# Fitting a minibinder to an SDR family oxidoreductase

This site poses a mixed chemical problem: a strand offers backbone hydrogen bonds, while nearby helices present nonpolar patches bordered by charges. The target is an SDR family oxidoreductase from Actinomycetes, and the binder has 68 residues. All structures and binding changes here are computed by a prediction model rather than measured.

Target sequence: MARPTSLADATDEDLERHFAINTRPVFRALKEAALHMRHGGRVVVISSGATVVAHPGAGLYAAGKAAAEQLARAATHELGPRGITVNSVLPGATRTDALQAQMPADVAASIRSQTPLGRLGEPADIASVVAFLVSDEGAWINGQSIHASGGLF

Starting binder: MSEKYYVLKMKIPFIKDKEKKIAIILIDVEILAKDEEDAIRKAFDVISKKLRERGISIDEFEAKAYPV

In silico complex, binder last:
Amino acid sequence: MARPTSLADATDEDLERHFAINTRPVFRALKEAALHMRHGGRVVVISSGATVVAHPGAGLYAAGKAAAEQLARAATHELGPRGITVNSVLPGATRTDALQAQMPADVAASIRSQTPLGRLGEPADIASVVAFLVSDEGAWINGQSIHASGGLF
Amino acid sequence: MSEKYYVLKMKIPFIKDKEKKIAIILIDVEILAKDEEDAIRKAFDVISKKLRERGISIDEFEAKAYPV
């Protein structure tokens, strides 16, 4: 996530930037899937816990991610007749979040204590969820926003 | 070399193949790496390994990494 920006300080350019980075690529991928994806395909969109738990300064980022989630959700109804599933995955707090957080001394410990599974997430934790969703075994999960957060949210 | 965090935008593009299920995966992942190329390689290794464990091969992908 880029530097936090309050709504009072945010510009139209900030809003447009967040949508260009976090929303437009998802829209384009979904459009590409609608036009070209064969029967039984899979779409997984990475979103963020920011769409579930609000944080000061994260509103524009969260809005762009939330817009992408809703586009994915809507796509399920259009792509479902081809057996295509579309899901979003919302990762928990990462090491990058910890490094950029305003709790520098013990940020990792704070995340661990607030996370029911008691640890920071790793890229492999998210990759495992994605791999399952795109496999044949994931065929009945569709239109979902899946919290892969260790319970943090 | 020092490592720093990168944010990846990775797209595993639509692959036209009659014999395969085709996946488009949008991954917006943060990873500790030495540079952009290292970040992309690490992220690809993780996702491709997990996909291969489920019988899914990646033929091509697009990725960019941005330092945090």

Each round makes replacements in the parent sequence, the best binder so far, and is judged against it.

## Round 1: R54L

The binder's helical Arg54 lies against target Ala131, Phe132 and Ser135 and forms a salt bridge with Glu137. What does R54L do?

The predicted effect is strongly negative. The model finds no reliable pose. Leucine suits nonpolar surfaces but cannot pair with glutamate, which probably matters here.

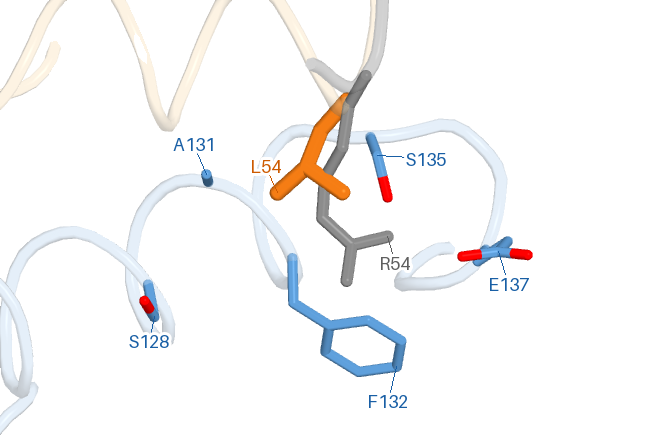
R54L overlaid on the parent's pose near Ala131, Phe132 and Glu137, with the old side chain gray, the new one orange and target residues blue. In every panel, a dashed line is a polar contact in that particular model; the text follows the consensus of the predictions, so the two can differ.

## Round 2: I24R and D28A

On the binder's second strand, Ile24 touches target Met37 and makes backbone hydrogen bonds with Arg42 and Val44, while Asp28 pairs with target Lys65. How do I24R and D28A fare?

The variant is a poorer predicted binder. Arg24 gains a salt bridge to target Glu32, but the pose shifts, and the Val44 and Lys65 links disappear. The new charge pair apparently cannot compensate.

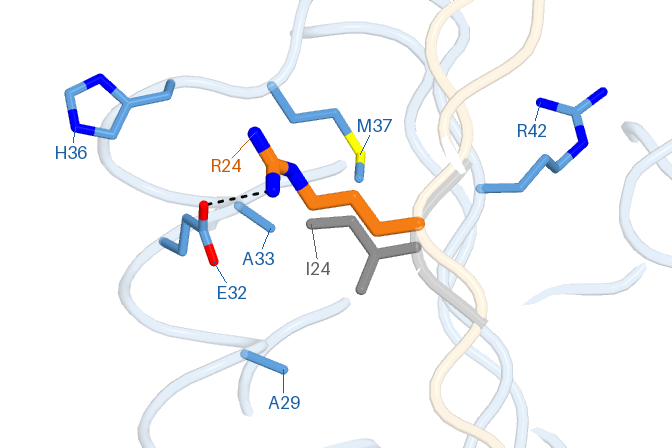
I24R near target Glu32, Met37 and Arg42.

## Round 3: I22L and R54E

Binder Ile22 only grazes target Met37 and Arg42, and Arg54 pairs with target Glu137. What follows from I22L and R54E?

The modelled interface deteriorates sharply, leaving no dependable pose. Glu54 would face another negative charge, a likely cause, although I22L is not tested alone.

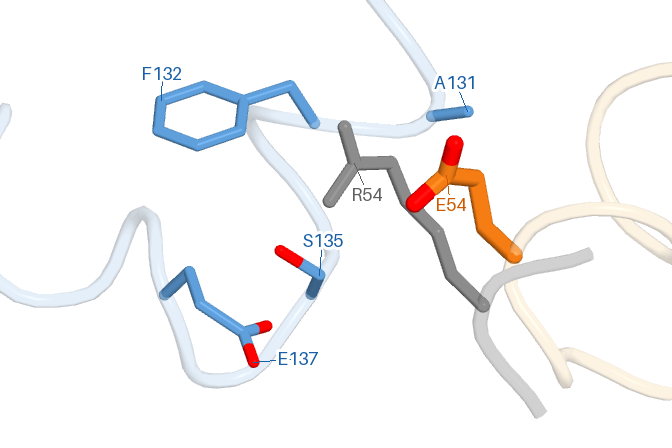
R54E near target Phe132 and Glu137.

## Round 4: Y5L and V7R

On the binder's first strand, Tyr5 rests on target Thr96 and Leu99, while Val7 has no lasting contact. What happens with Y5L and V7R?

The modelled interface improves, and both replacements carry forward. Leu5 touches target Thr96 and Gln100. Arg7 reaches far enough to hydrogen-bond with target Asn22, which may outweigh its proximity to positive Lys65.

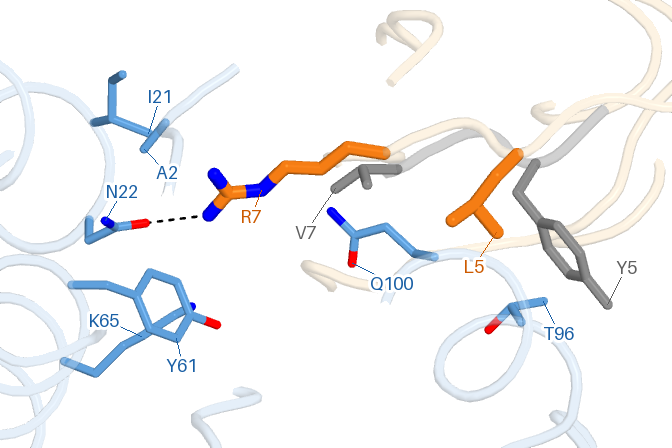
Y5L and V7R near target Asn22, Lys65, Thr96 and Gln100.

## Round 5: L5A

Binder Leu5 sits against target Thr96 and Gln100. How does shortening it with L5A turn out?

Predicted binding is essentially unchanged, so leucine stays. Ala5 retains only the Gln100 contact, suggesting that bulk here contributes little.

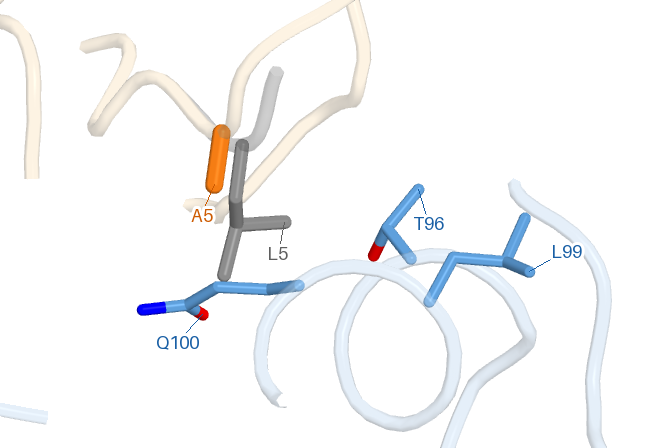
L5A near target Thr96 and Gln100.

## Round 6: R54N

Binder Arg54 covers target Ala131 and Phe132 and pairs with Glu137. Can R54N do the same job?

The predicted effect is negative. Asn54 touches only Ala131. Polarity alone seems insufficient without arginine's length and charge.

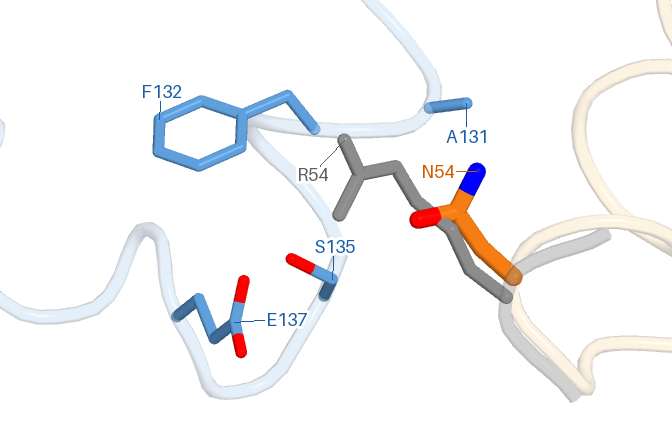
R54N near target Ala131, Phe132 and Glu137.

## Round 7: I25F

Ile25, on the binder's second strand, nestles against target Val130 and Val134. What does the larger side chain of I25F bring?

This is a much poorer predicted binder. Phe25 touches target Val44 and Val130 but loses Val134, and the pose moves. The ring is probably too bulky for this space.

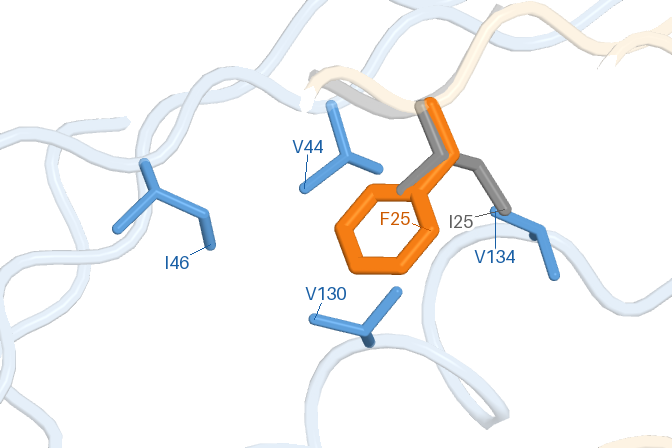
I25F among target Val44, Val130 and Val134.

## Round 8: R7V and L26P

Binder Arg7 hydrogen-bonds to target Asn22. Binder Leu26 contacts target Val26, Ala29 and Val45, and its backbone pairs with Val44 and Ile46. What comes of R7V and L26P?

The modelled interface deteriorates severely, with no trustworthy pose. Proline lacks the amide hydrogen needed for strand pairing, though losing Arg7 may also contribute.

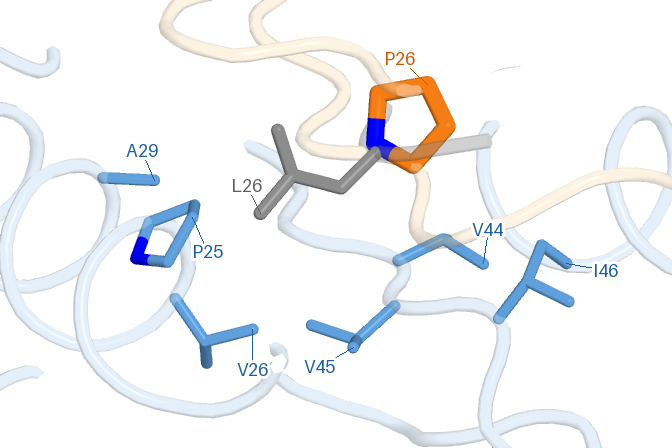
L26P overlaid on the parent's pose near target Val26, Val44 and Ile46.

## Round 9: K21I and I31L

On the binder's second strand, Lys21 pairs with target Asp136 but sits near positive Arg42, and Ile31 touches target Thr96. How do K21I and I31L compare?

They give a better predicted binder, and both are kept. Ile21 lies against target Glu32, His36 and Met37 and forms a backbone hydrogen bond with Arg38, while Leu31 has no persistent contact. Extended strand pairing and less repulsion could explain the gain, but neither replacement is isolated.

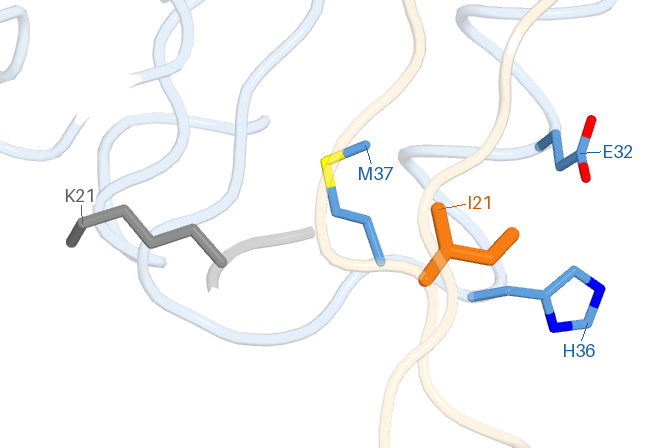
K21I near target Glu32, His36 and Met37, with the old binder overlaid on the new pose.

## Round 10: L26V and E30R

Binder Leu26 reaches target Val26, Ala29 and Val45, while Glu30 brushes target Thr96. What is the effect of L26V and E30R?

The modelled interface deteriorates. The new valine keeps the backbone bonds but loses target Val26 and Ala29, and Arg30 makes only glancing contacts. Reduced nonpolar packing is a plausible cause.

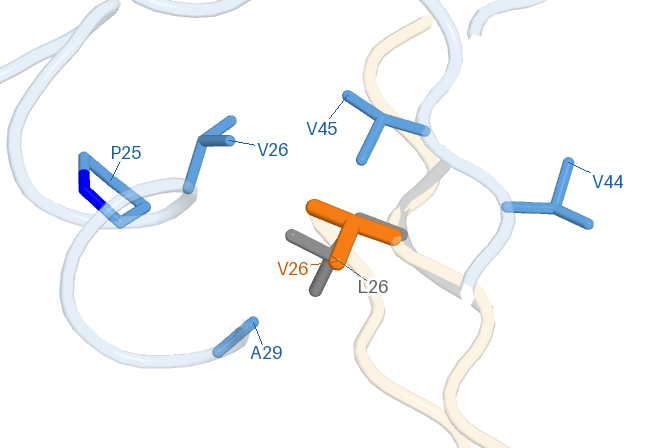
L26V near target Val26, Ala29 and Val45.

## Round 11: R7V and I22V

Binder Arg7 bonds to target Asn22, while binder Ile22 touches target Arg38 and pairs with the Arg42 backbone. Where do R7V and I22V lead?

The result is a poorer predicted binder. Val22 preserves both contacts, but Val7 loses its hold on the target. That points to Arg7, even though binder Lys9 picks up a bond to Asn22.

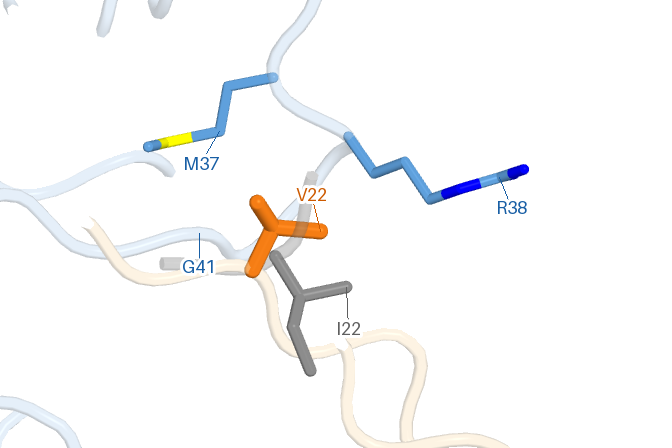
I22V near target Met37 and Arg38.

## Round 12: R54L and Y66D

Binder Arg54 still engages target Ala131, Phe132 and Glu137, while Tyr66, on the third strand, has no regular target contact. What do R54L and Y66D produce?

The predicted effect is heavily negative. Leu54 retains only Ala131, and Asp66 gains no partner. This fits round 1, although Asp66 might also disturb the binder's fold.

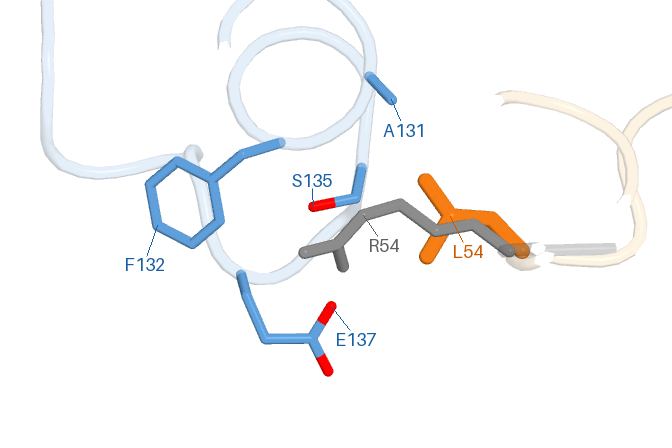
R54L near target Ala131, Phe132 and Glu137.

## Round 13: F14I

In the parent sequence, Phe14 on the first strand makes no sustained target contact. Does F14I matter?

The modelled interface improves, so the replacement is adopted. Ile14 also stays clear of the target, although binder Ile56 gains contact with target Val134. The contacts offer no direct explanation.

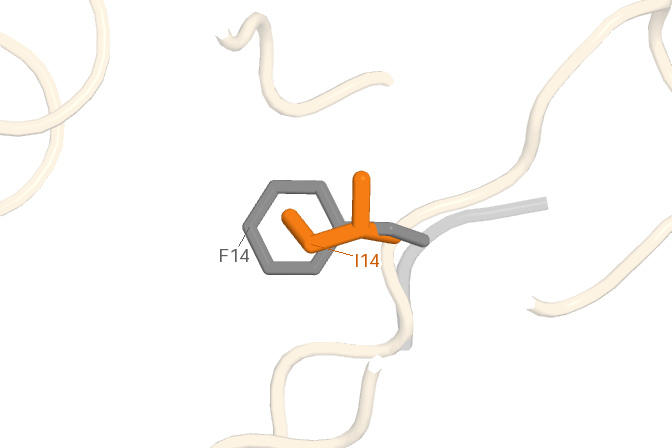
F14I, with no target residue close enough to draw.

## Round 14: I47M and V68L

The binder's helical Ile47 touches target Ala127 and Val130, while terminal Val68 has no stable contact. What do I47M and V68L change?

The predicted effect is neutral, and neither is kept. Met47 adds target Ala131, and Leu68 finds no partner. The patch seems to accept either nonpolar side chain.

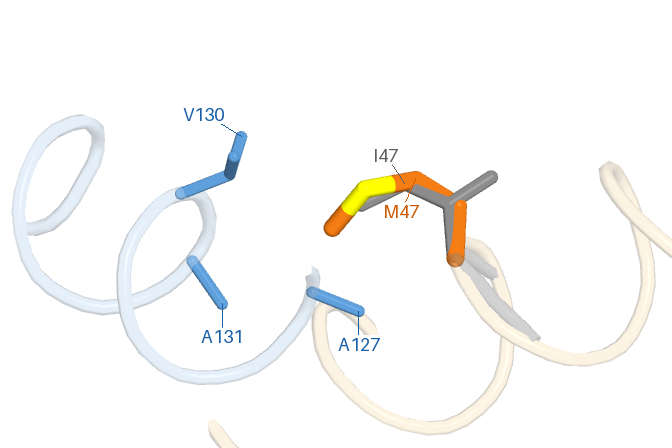
I47M near target Ala127, Val130 and Ala131.

## Round 15: E30P and I47M

The backbone of binder Glu30 hydrogen-bonds to target Thr96, and Ile47 meets target Ala127 and Val130. How does E30P fare alongside I47M?

The modelled interface holds level, and the parent sequence stays. Pro30 keeps the bond and leans on Thr96, while Met47 again reaches Ala131. Proline is probably tolerated because position 30 lies beyond the stretch paired with the target strand.

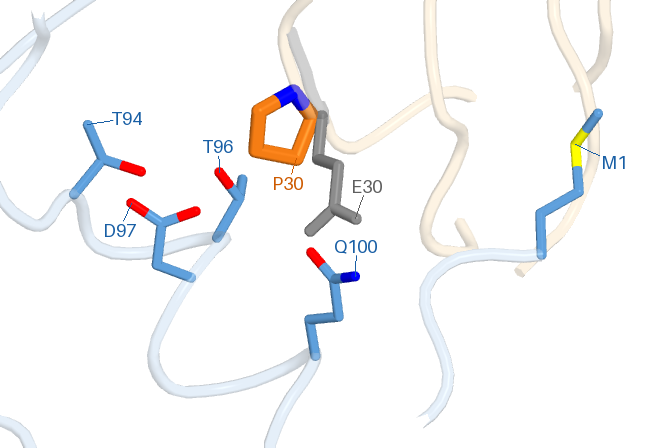
E30P near target Thr96, Asp97 and Gln100.

## Round 16: I22V

Binder Ile22 contacts target Arg38 and the Arg42 backbone. What does I22V do alone?

It is an equivalent predicted binder and is not adopted. Val22 keeps both interactions, strengthening the inference that R7V causes the decline in round 11.

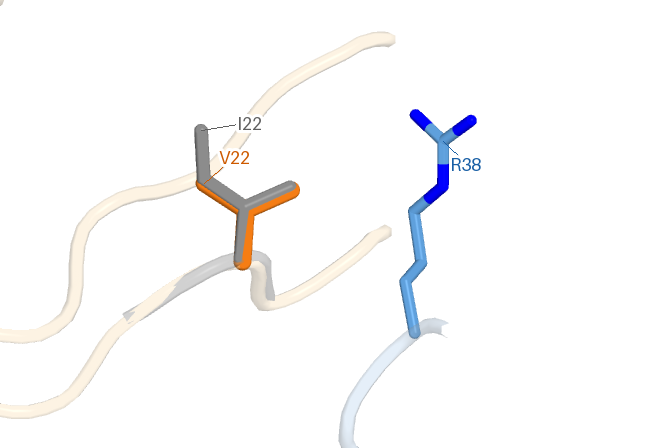
I22V beside target Arg38.

## Round 17: A23N and K50L

Ala23, on the binder's second strand, touches target Arg42, and its helical Lys50 lies along target Ala124, Ala127 and Ser128. What results from A23N and K50L?

The modelled interface deteriorates greatly. Asn23 still touches Arg42, while Leu50 loses Ser128. That small change hardly explains the drop. Asparagine's weak preference for strands may contribute, but the replacements are not separated.

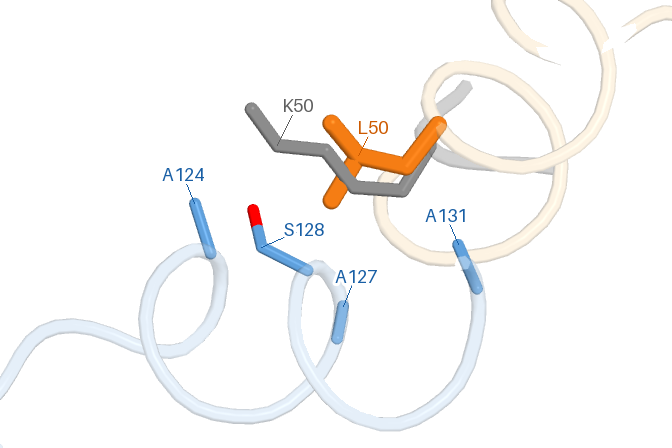
K50L near target Ala124, Ala127 and Ser128.

## Round 18: I22V and I47M

Binder Ile22 meets target Arg38 and Arg42, and Ile47 meets target Ala127 and Val130. How do I22V and I47M behave together?

Predicted binding hardly moves, so neither is retained. Val22 keeps its contacts, Met47 adds Ala131, and binder Asp17 pairs with Arg38. Extra contacts apparently need not help.

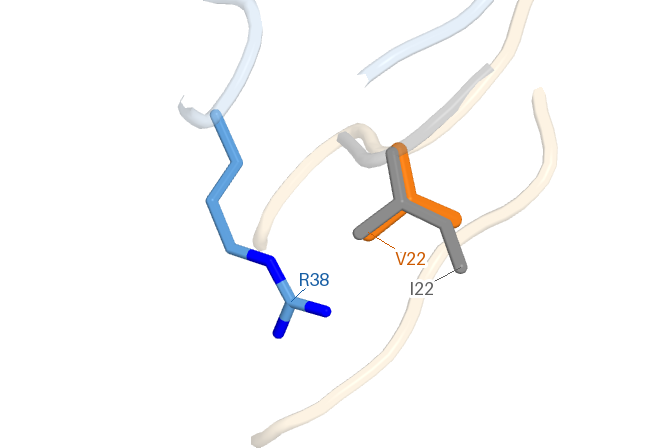
I22V next to target Arg38.

## Round 19: K18G

Lys18, in a binder loop, has no consistent target contact. What does K18G do?

The predicted effect is negligible, and lysine stays. Gly18 is equally uninvolved, suggesting that this side chain matters little to the interface.

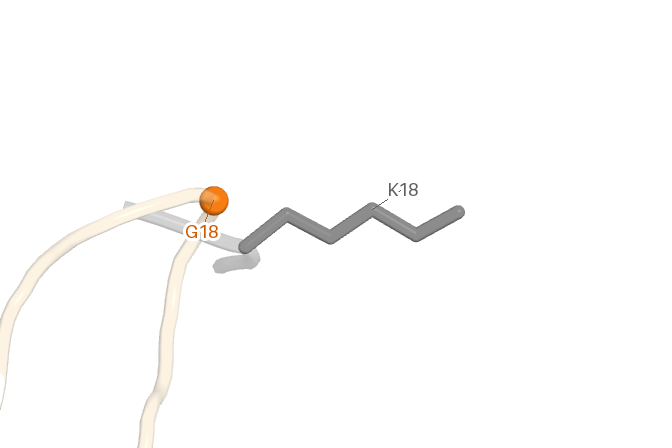
K18G, with no target residue near enough to show.

## What this target wants from a binder

The best design comes from round 13. It carries Y5L, V7R, F14I, K21I and I31L and is a far better predicted binder than the start, with a confidently modelled interface.

Final binder: MSEKLYRLKMKIPIIKDKEKIIAIILIDVELLAKDEEDAIRKAFDVISKKLRERGISIDEFEAKAYPV

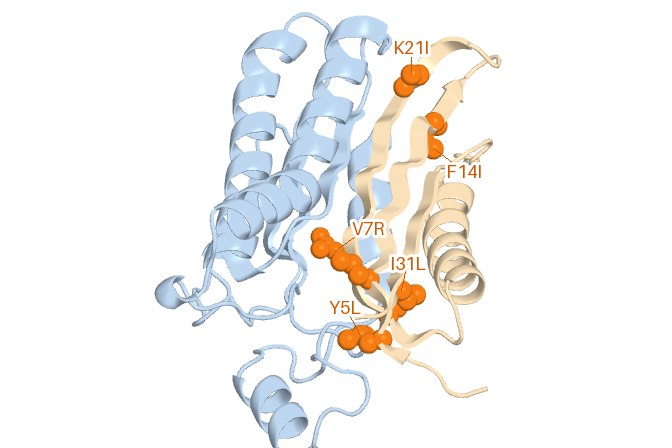
The final complex, with the target pale blue, the binder pale orange and side chains that differ from the start as orange spheres.

The predictions favor a binder strand, spanning positions 21 to 26, whose backbone pairs with target Arg38, Arg42, Val44 and Ile46. Its preferred side chains are nonpolar and closely fitted: isoleucine at 21, 24 and 25, isoleucine or valine at 22, and leucine at 26. Nearby, binder Asp28 pairs with target Lys65, and binder Arg7 reaches target Asn22.

On the binder's helix, the predictions favor isoleucine or methionine at 47, facing target Ala127 and Val130. The clearest preference is for arginine at 54, long enough to cover target Phe132 and charged to pair with Glu137.

They disfavor shorter neutral or acidic residues at 54 and phenylalanine at 25. On the less certain evidence of paired replacements, they also disfavor proline or valine at 26, valine at 7, I24R with D28A, and A23N with K50L.